The surface this binder covers is mostly a stretch of beta strands, where glycines and alanines lie among larger side chains such as methionine, with several aspartates in the strands and adjoining loops. It belongs to a transferrin-binding protein B C-lobe/N-lobe beta barrel domain-containing protein, and the sequence shown may be a single domain of it. Every structure here is a computed model of target and binder, and every binding outcome is a prediction, not a measurement.

The target sequence is: MSPKRTMRPQVEMMDSRVLLSGLHPLQRKFVDLTGPLMRHDAWSAPKSTGRSAYVYNFQGSGGLAAMGAVQTSGSVTDTVRAGAHSYRGNLTLANTQGSVKITIRADSYKITGGTGAFKGATGLGGVAFGTRSNGELAGLALNADM

The starting design, a minibinder of 92 residues, is: MNKDDFDWDKFKKVFKELLEVLEKNGYSSKEEYEKELEELEEIYEEKDPEDAFEFMYEVIYKYRKNIKKNKKAYELRKKLFKIEADYYVKNQ

A model of the two together, with the target as the first chain:
Amino acid sequence: MSPKRTMRPQVEMMDSRVLLSGLHPLQRKFVDLTGPLMRHDAWSAPKSTGRSAYVYNFQGSGGLAAMGAVQTSGSVTDTVRAGAHSYRGNLTLANTQGSVKITIRADSYKITGGTGAFKGATGLGGVAFGTRSNGELAGLALNADM
Amino acid sequence: MNKDDFDWDKFKKVFKELLEVLEKNGYSSKEEYEKELEELEEIYEEKDPEDAFEFMYEVIYKYRKNIKKNKKAYELRKKLFKIEADYYVKNQ
């Protein structure tokens, strides 16, 4: 039986003596988005926008380290050249306490905003793209870096 | 074979190759390499994908700066994450 491994540190602590309530960098916090995001089966076929470029409506759900269960929305564009996929996209990840927005470029994501409990969220990391046997994008695996 | 969506031999091969690159470039000590390889062998024997991914995250985080600067290590990291992504797609 393998023991459960320790997760990376998720939150930086600030000394309360230096907290400046009007300077929102003091409210910034790393949000660990490690985990899967799955695209729901009920989706339209990707739209071609030219040779080998397809746009996916990424509606779905996932489970992320800092957010737990989330609903996802947004889009991912898959550009294929010589059999190689290049992805970019924008997703919103939401739970009952707030939301986090990310941009995806190639094999990376970056947090670009947050609401509610995730106001001031920061983070970046890697993205891997899971596909069905027919090549359709069906999921992402995020791995937070920092 | 009944868990067709997770290729344990490929996972072990790619991960072992990453550990070798880290040690060859001096990013890990020989002692660290041996301990990490031993853990990988235990994971391979137990065949629990969630434990495998937790260990993968742990190692990639530990060496994150060196992996980012080394082209081979970075490509191996990408291969490991692709194996994970495909696993989740097939097992959801």
């Amino acid at each position: 039986m393998s023991p459960k491994r320790t997760m990376r540190p998720q939150v930086e602590m600030m000394d309360s003596r230096v907290l400046l309530s009007g300077l929102h960098p003091l409210q910034r916090k790393f949000v660990d988005l490690t985990g899967p995001l799955m695209r729901h089966d009920a989706w339209s076929a990707p739209k071609s926008t030219g040779r080998s470029a397809y746009v996916y409506n990424f509606q779905g759900s996932g489970g992320l380290a800092a957010m737990g269960a989330v609903q996802t929305s947004g889009s991912v564009t898959d550009t294929v050249r010589a059999g190689a996929h290049s992805y970019r996209g924008n997703l919103t990840l939401a739970n009952t306490q707030g939301s986090v927005k990310i941009t995806i470029r190639a094999d990376s994501y970056k947090i670009t905003g947050g609401t509610g409990a995730f106001k001031g969220a920061t983070g970046l990391g890697g993205v891997a793209f899971g596909t069905r046997s027919n090549g359709e994008l069906a999921g992402l695996a995020l791995n937070a870096d920092m | 074979m009944n868990k067709d969506d997770f290729d344990w031999d490929k996972f072990k091969k790619v991960f072992k190759e990453l550990l070798e690159v880290l040690e060859k470039n001096g990013y890990s000590s020989k002692e660290e390499y041996e301990k990490e390889l031993e853990e990988l062998e235990e994971i391979y024997e137990e065949k629990d994908p969630e434990d495998a991914f937790e260990f993968m995250y742990e190692v990639i985080y530990k060496y994150r700066k060196n992996i980012k600067k080394n082209k081979k290590a970075y490509e191996l990291r990408k291969k490991l994450f692709k194996i994970e992504a495909d696993y989740y797609v097939k097992n959801q």

At the start, the binder meets the target with its third and fourth helices. Helix 3 touches the target's R5, R8, P9, T34 and M146. Helix 4 runs across the strands, from the target's D107 and N143, past A128 to R132, and on to P36 and M38. Each step makes one substitution in the best design so far and is judged against that design.

The first step is D86N, and the predicted change in binding is a decrease. The binder's D86, on helix 4, forms a hydrogen bond with the backbone of the target's T131. With asparagine there, the model cannot place the binder reliably. A neutral amide may be a poorer partner for that backbone than a charged carboxylate, and the aspartate stays.

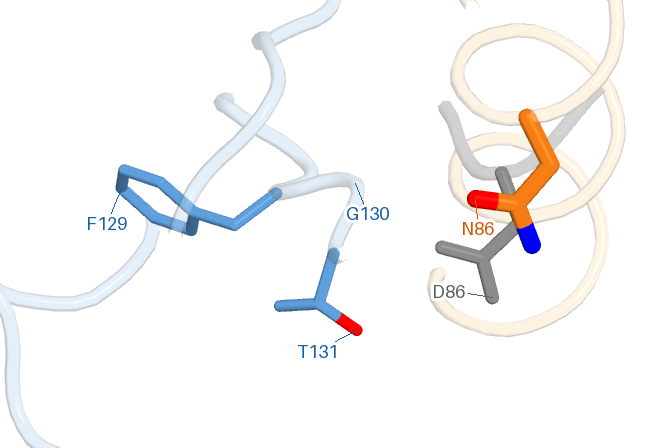
D86N is shown with the old side chain in gray, the new one in orange, and the target's F129, G130 and T131 in blue. Throughout, dashed lines are the polar contacts of just the one model drawn; the text follows the consensus of the predictions, so the two can differ.

In this binder, E54V is predicted to leave binding about the same. The glutamate, on helix 3, rests against the target's R5, whereas the valine rests against the target's R8. A negative charge near these arginines might look valuable, but a small nonpolar contact appears to serve about as well. The substitution is not carried forward.

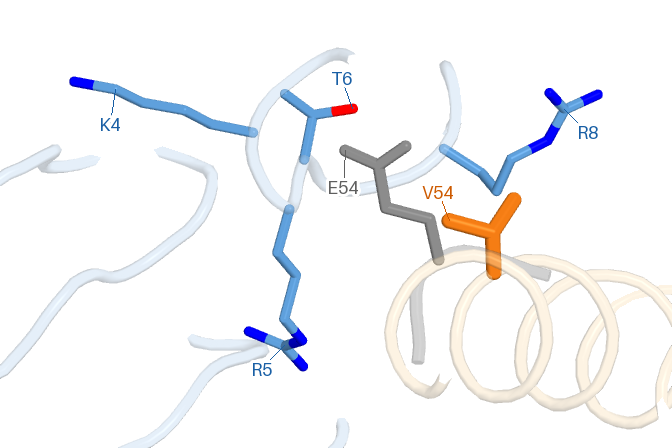
E54V is shown with the target's K4, R5, T6 and R8.

If K82E is applied to the binder, binding is expected to go down. K82, on helix 4, donates a hydrogen bond to the backbone of the target's F129. The variant has no dependable modelled position, but glutamate cannot donate that bond, and its charge probably sits poorly beside a backbone carbonyl oxygen.

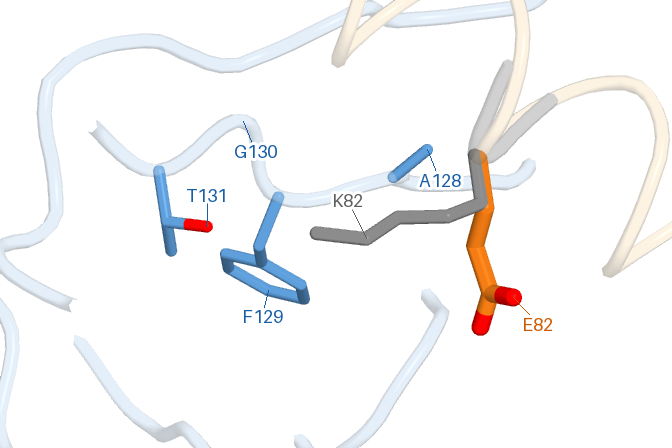
K82E is laid onto the earlier design's pose, beside the target's A128, F129, G130 and T131.

For K82S, at the same position, the computed change in binding is a decrease. The complex is again too uncertain to show new contacts. Serine can donate a hydrogen bond but is probably too short to reach the target's F129. Taken together, the two substitutions suggest that this site needs a long side chain with a donor at its tip.

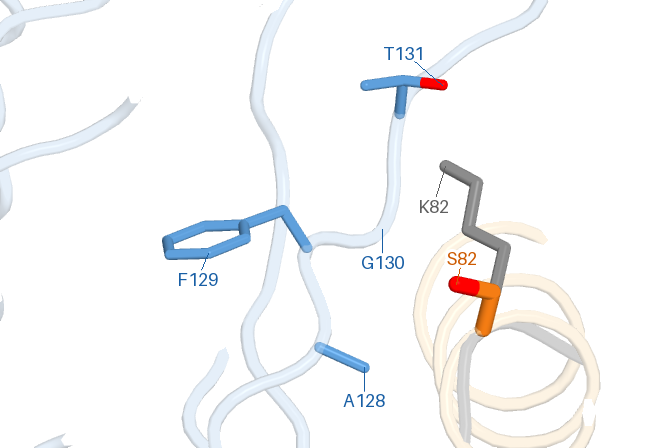
K82S is laid onto the earlier design's pose, with target residues A128 through T131.

In the next step, E84R reduces predicted binding. The binder's E84, on helix 4, lies against the target's A141, and the arginine variant finds no well-defined placement. A larger side chain of opposite charge may crowd this spot or upset the charge balance along the helix, although a contact with alanine cannot settle which.

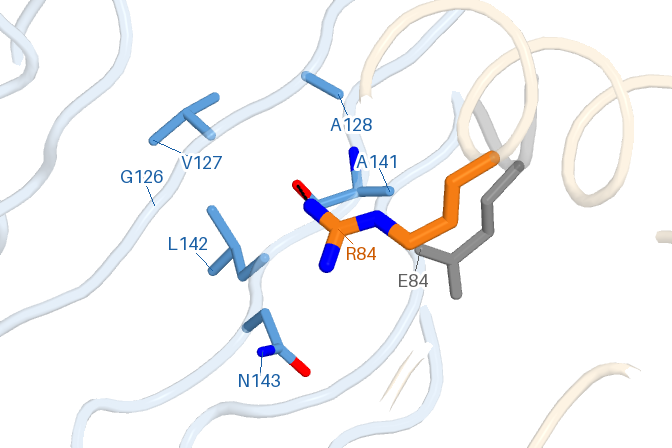
E84R is shown with the target's G126 to A128 and A141 to N143.

If Y88K is made, modelled binding goes down. Y88, near the end of helix 4, lies on the target's P36 and M38, nonpolar partners well suited to a flat ring. No trustworthy arrangement emerges with lysine, whose narrow, flexible chain may cover that patch less well. The starting design remains the best design so far.

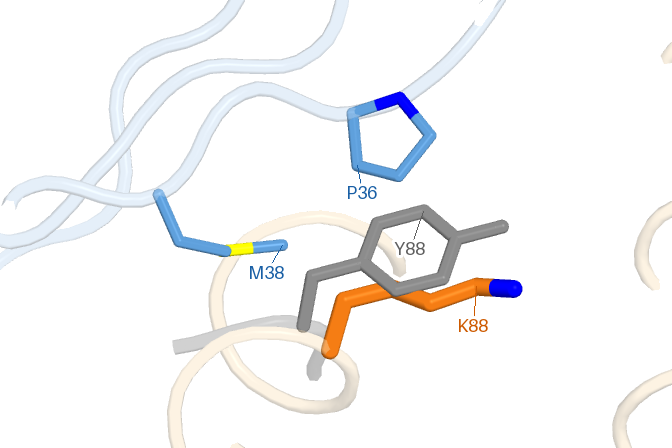
Y88K is shown with the target's P36 and M38.

For Y88R, the predicted change in binding is a large increase. The arginine lies on the same target residues as the tyrosine, P36 and M38, so these contacts alone do not explain the gain. Positive charge is unlikely to be enough, given the result with lysine. One possibility is that the flat guanidinium group preserves the broad contact of a ring while adding reach. Y88R is carried forward, and this variant becomes the best design so far.

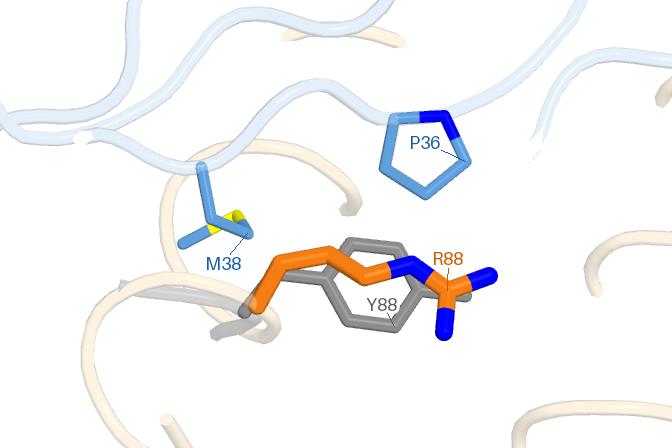
Y88R is shown with the target's P36 and M38.

In the binder that now carries R88, K68Q sharply reduces predicted binding. K68, on helix 3, leans on the target's D145, and the glutamine variant cannot be positioned with confidence. Glutamine keeps much of the length and remains polar, which suggests that the positive charge beside the aspartate is what matters.

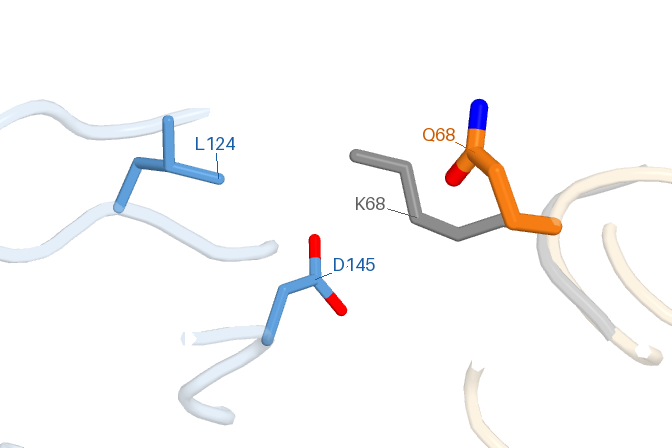
K68Q is laid onto the earlier design's pose, beside the target's L124 and D145.

If E84D is applied, binding is expected to fall steeply. In the best design so far, E84 only grazes the target's P36 and A141, and with aspartate the modelled complex becomes unreliable. Such light contact does not account for so large a loss. Since both arginine and aspartate fare worse, the length and charge of glutamate may be needed together, perhaps partly because it favors a helix more than aspartate does.

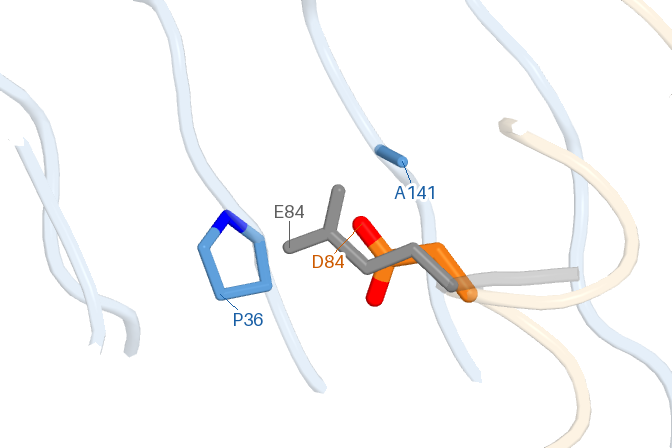
E84D is shown with the target's P36 and A141.

For A85T, the computed change in binding is a large decrease. The methyl group of the binder's A85 sits against the target's A128, where helix 4 comes close to the strands. The threonine variant yields no clear binding geometry. Its branched side chain plausibly holds the helix off the surface, and it brings a hydroxyl group into a small nonpolar contact.

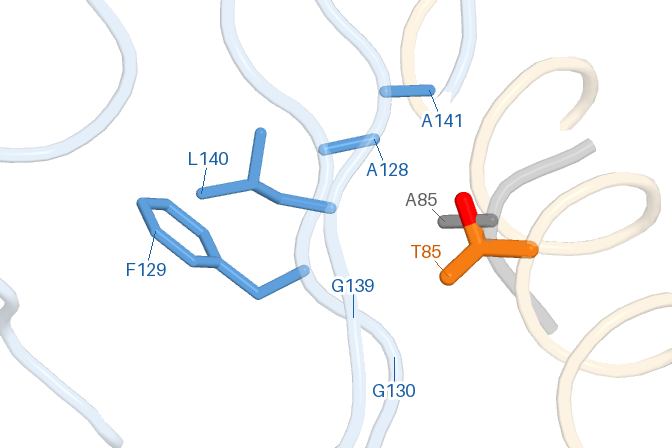
A85T is shown with the target's A128 to G130 and G139 to A141.

Tried again in the binder that carries R88, D86N greatly reduces predicted binding. Here the aspartate only brushes the target's F129, G130 and T131, yet asparagine once more leaves the placement of the binder in doubt. The hydrogen bond seen in the starting design is therefore unlikely to be the whole explanation. The negative charge may matter in itself, in a way these contacts do not reveal.

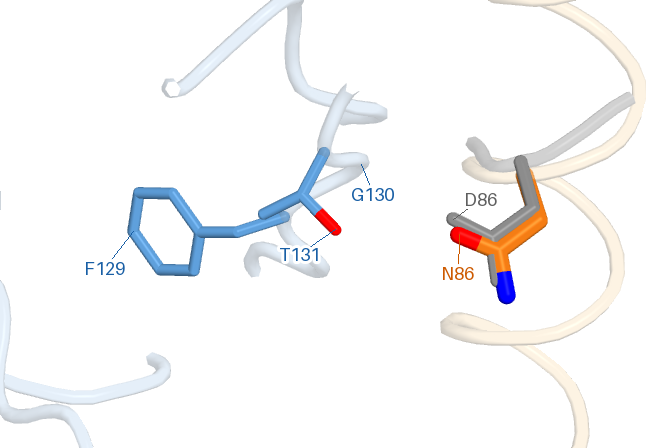
D86N is shown with the target's F129, G130 and T131.

If R77Y is introduced, modelled binding stays about level. R77, on helix 4, lies against the target's N143, forms hydrogen bonds with its side chain and backbone, and makes a salt bridge with the target's D145. Tyrosine keeps a hydrogen bond to N143 and touches the target's M146, but gives up the backbone bond and the salt bridge. Elsewhere, the binder's I60, K78 and F81 gain contact with the target's M146, D107 and G126, respectively, while the binder's V89 loses touch with the target's R132. The gains and losses seem to cancel, and arginine is retained.

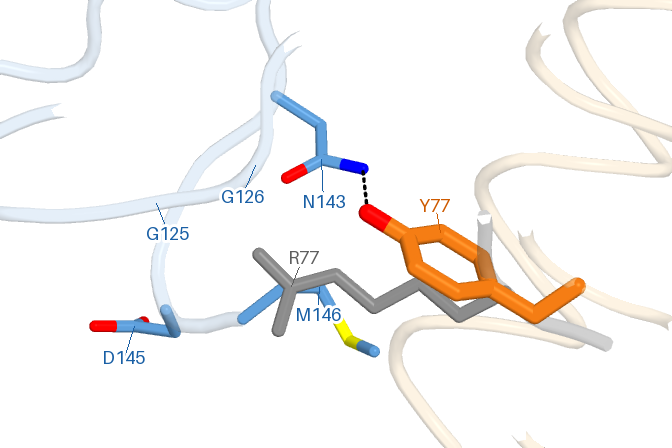
R77Y is shown with the target's G125, G126, N143, D145 and M146.

For R77K, the predicted change in binding is a large decrease. Lysine keeps the charge that pairs with the target's D145, but the model no longer settles on a complex. Because neutral tyrosine is tolerated, charge does not appear to be the main requirement. Arginine and tyrosine both carry a flat group that can form hydrogen bonds far from the backbone, and that may be what engages the target's N143.

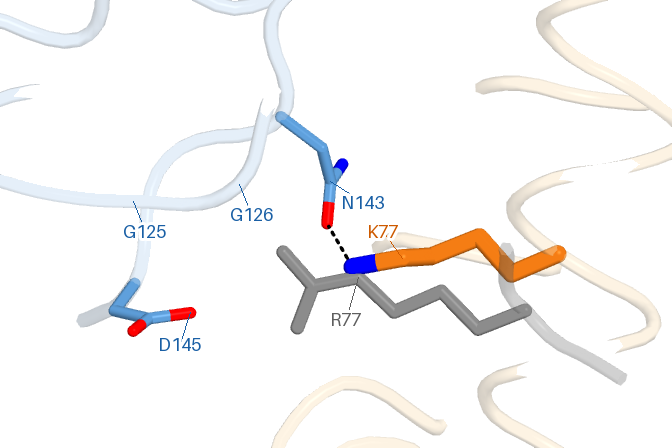
R77K is shown with the target's G125, G126, N143 and D145.

In this binder, Y57T strongly reduces computed binding. Y57, on helix 3, presses against T34 in a loop of the target, and the variant gives no credible arrangement to compare. Threonine keeps a hydroxyl group but is much shorter and less suited to a helix, so it probably cannot fill the space that the ring occupies.

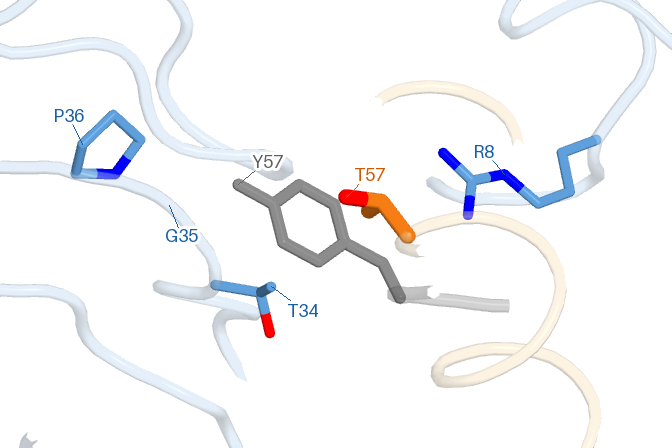
Y57T is shown with the target's R8, T34, G35 and P36.

If V89I is applied to the binder, binding is expected to drop a long way. V89, toward the end of helix 4, fits among the target's G130, R132 and A138. Isoleucine adds just one carbon, yet the position of the binder becomes uncertain. The likely reading is that valine already fills the available room, leaving none for more nonpolar bulk.

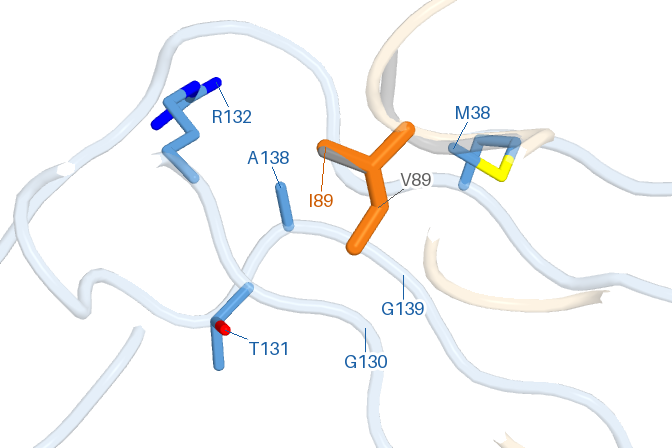
V89I is laid onto the earlier design's pose, among target residues including M38, G130, R132 and A138.

For R64Y, the modelled change in binding is a large decrease. R64, on helix 3, makes only glancing contact with the target's D145, and the tyrosine variant has no reliable placement. That contact says little about the size of the loss. A flexible, positive side chain may suit this acidic neighborhood better than a rigid, neutral ring, even though the same exchange is tolerated at binder position 77.

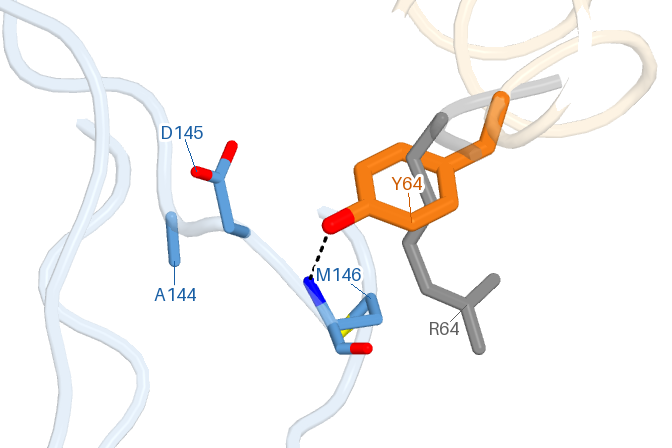
R64Y is shown with the target's A144, D145 and M146.

In this binder, Y61K greatly boosts predicted binding. Y61, on helix 3, touches the target's R8, P9 and M146 in the starting design, but has no lasting target contact once R88 is present. The lysine itself only just reaches the target's D32. The larger change is one helical turn away, where the binder's R64 gains a salt bridge with D32, along with a backbone hydrogen bond and close contact with the target's A144. Removing the ring may free R64 to take up this position, and the added charge may complement D32. Y61K joins Y88R in the best design so far.

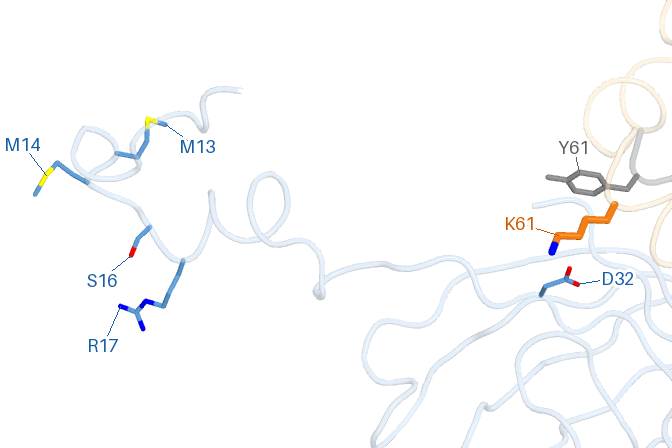
Y61K is shown with the target's M13, M14, S16, R17 and D32.

If E23K is applied, binding is expected to stay about the same. Position 23 lies on helix 1 of the binder, and neither glutamate nor lysine keeps any contact with the target. A charge reversal away from the interface seems to matter little, and the substitution is not kept.

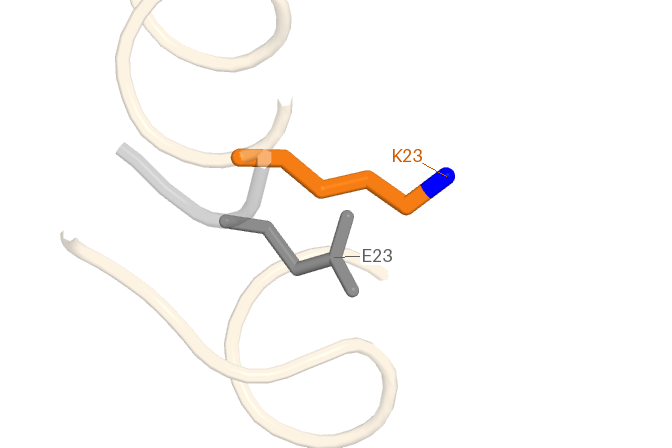
E23K is shown with no target residue close enough to be drawn.

The best design overall is Y61K/Y88R, which is predicted to bind far better than the starting design and has a confidently modelled interface. Its sequence is: MNKDDFDWDKFKKVFKELLEVLEKNGYSSKEEYEKELEELEEIYEEKDPEDAFEFMYEVIKKYRKNIKKNKKAYELRKKLFKIEADYRVKNQ

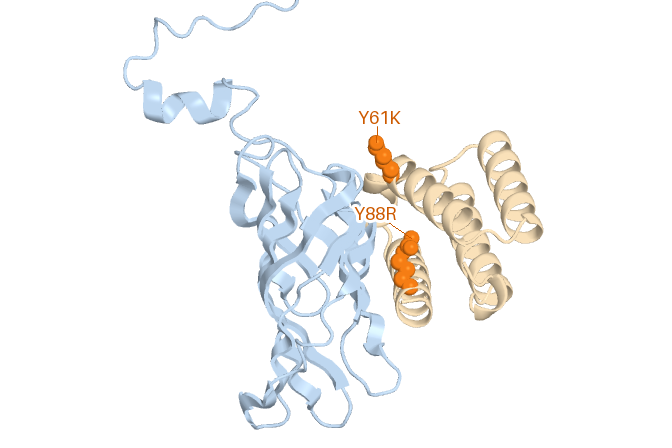
The whole final complex is shown with the target in pale blue, the binder in pale orange, and the side chains changed by Y61K/Y88R as orange spheres.

Against this target, the predictions favor a helix that lies close along the strands, with small side chains where the fit is tight. The binder's A85 sits on the target's A128, and its V89 sits among the target's G130, R132 and A138. Larger groups cover the surface alongside: the binder's F81 spans the target's T34 and A141 to N143, its Y57 meets T34, and its R88 lies over P36 and M38, where arginine is preferred to both tyrosine and lysine. The binder's Q92 adds hydrogen bonds to the target's R132 and R39 backbone, although neither Q92 nor F81 is tested by substitution.

For the target's aspartates and exposed backbone, the predictions favor long hydrogen-bond donors, mostly with a positive charge. The binder's R64 pairs with the target's D32, its K78 pairs with D107, and its K82 reaches the backbone of F129. The binder's K68, Y74 and R77 gather around the target's D145, with position 77 also engaging N143 through either arginine or tyrosine. At binder position 61, lysine is preferred to tyrosine, apparently through its effect on R64.

The changes to avoid in the binder, by these predictions, are added bulk at 85 or 89, a short side chain at 57 or 82, and loss of the positive residues at 64, 68 or 82. E84 and D86 are best kept despite their light contacts. Exchanges that look conservative also call for care, since R77K, E84D, D86N and V89I each preserve charge or general shape and each lower predicted binding sharply in the binder that carries R88.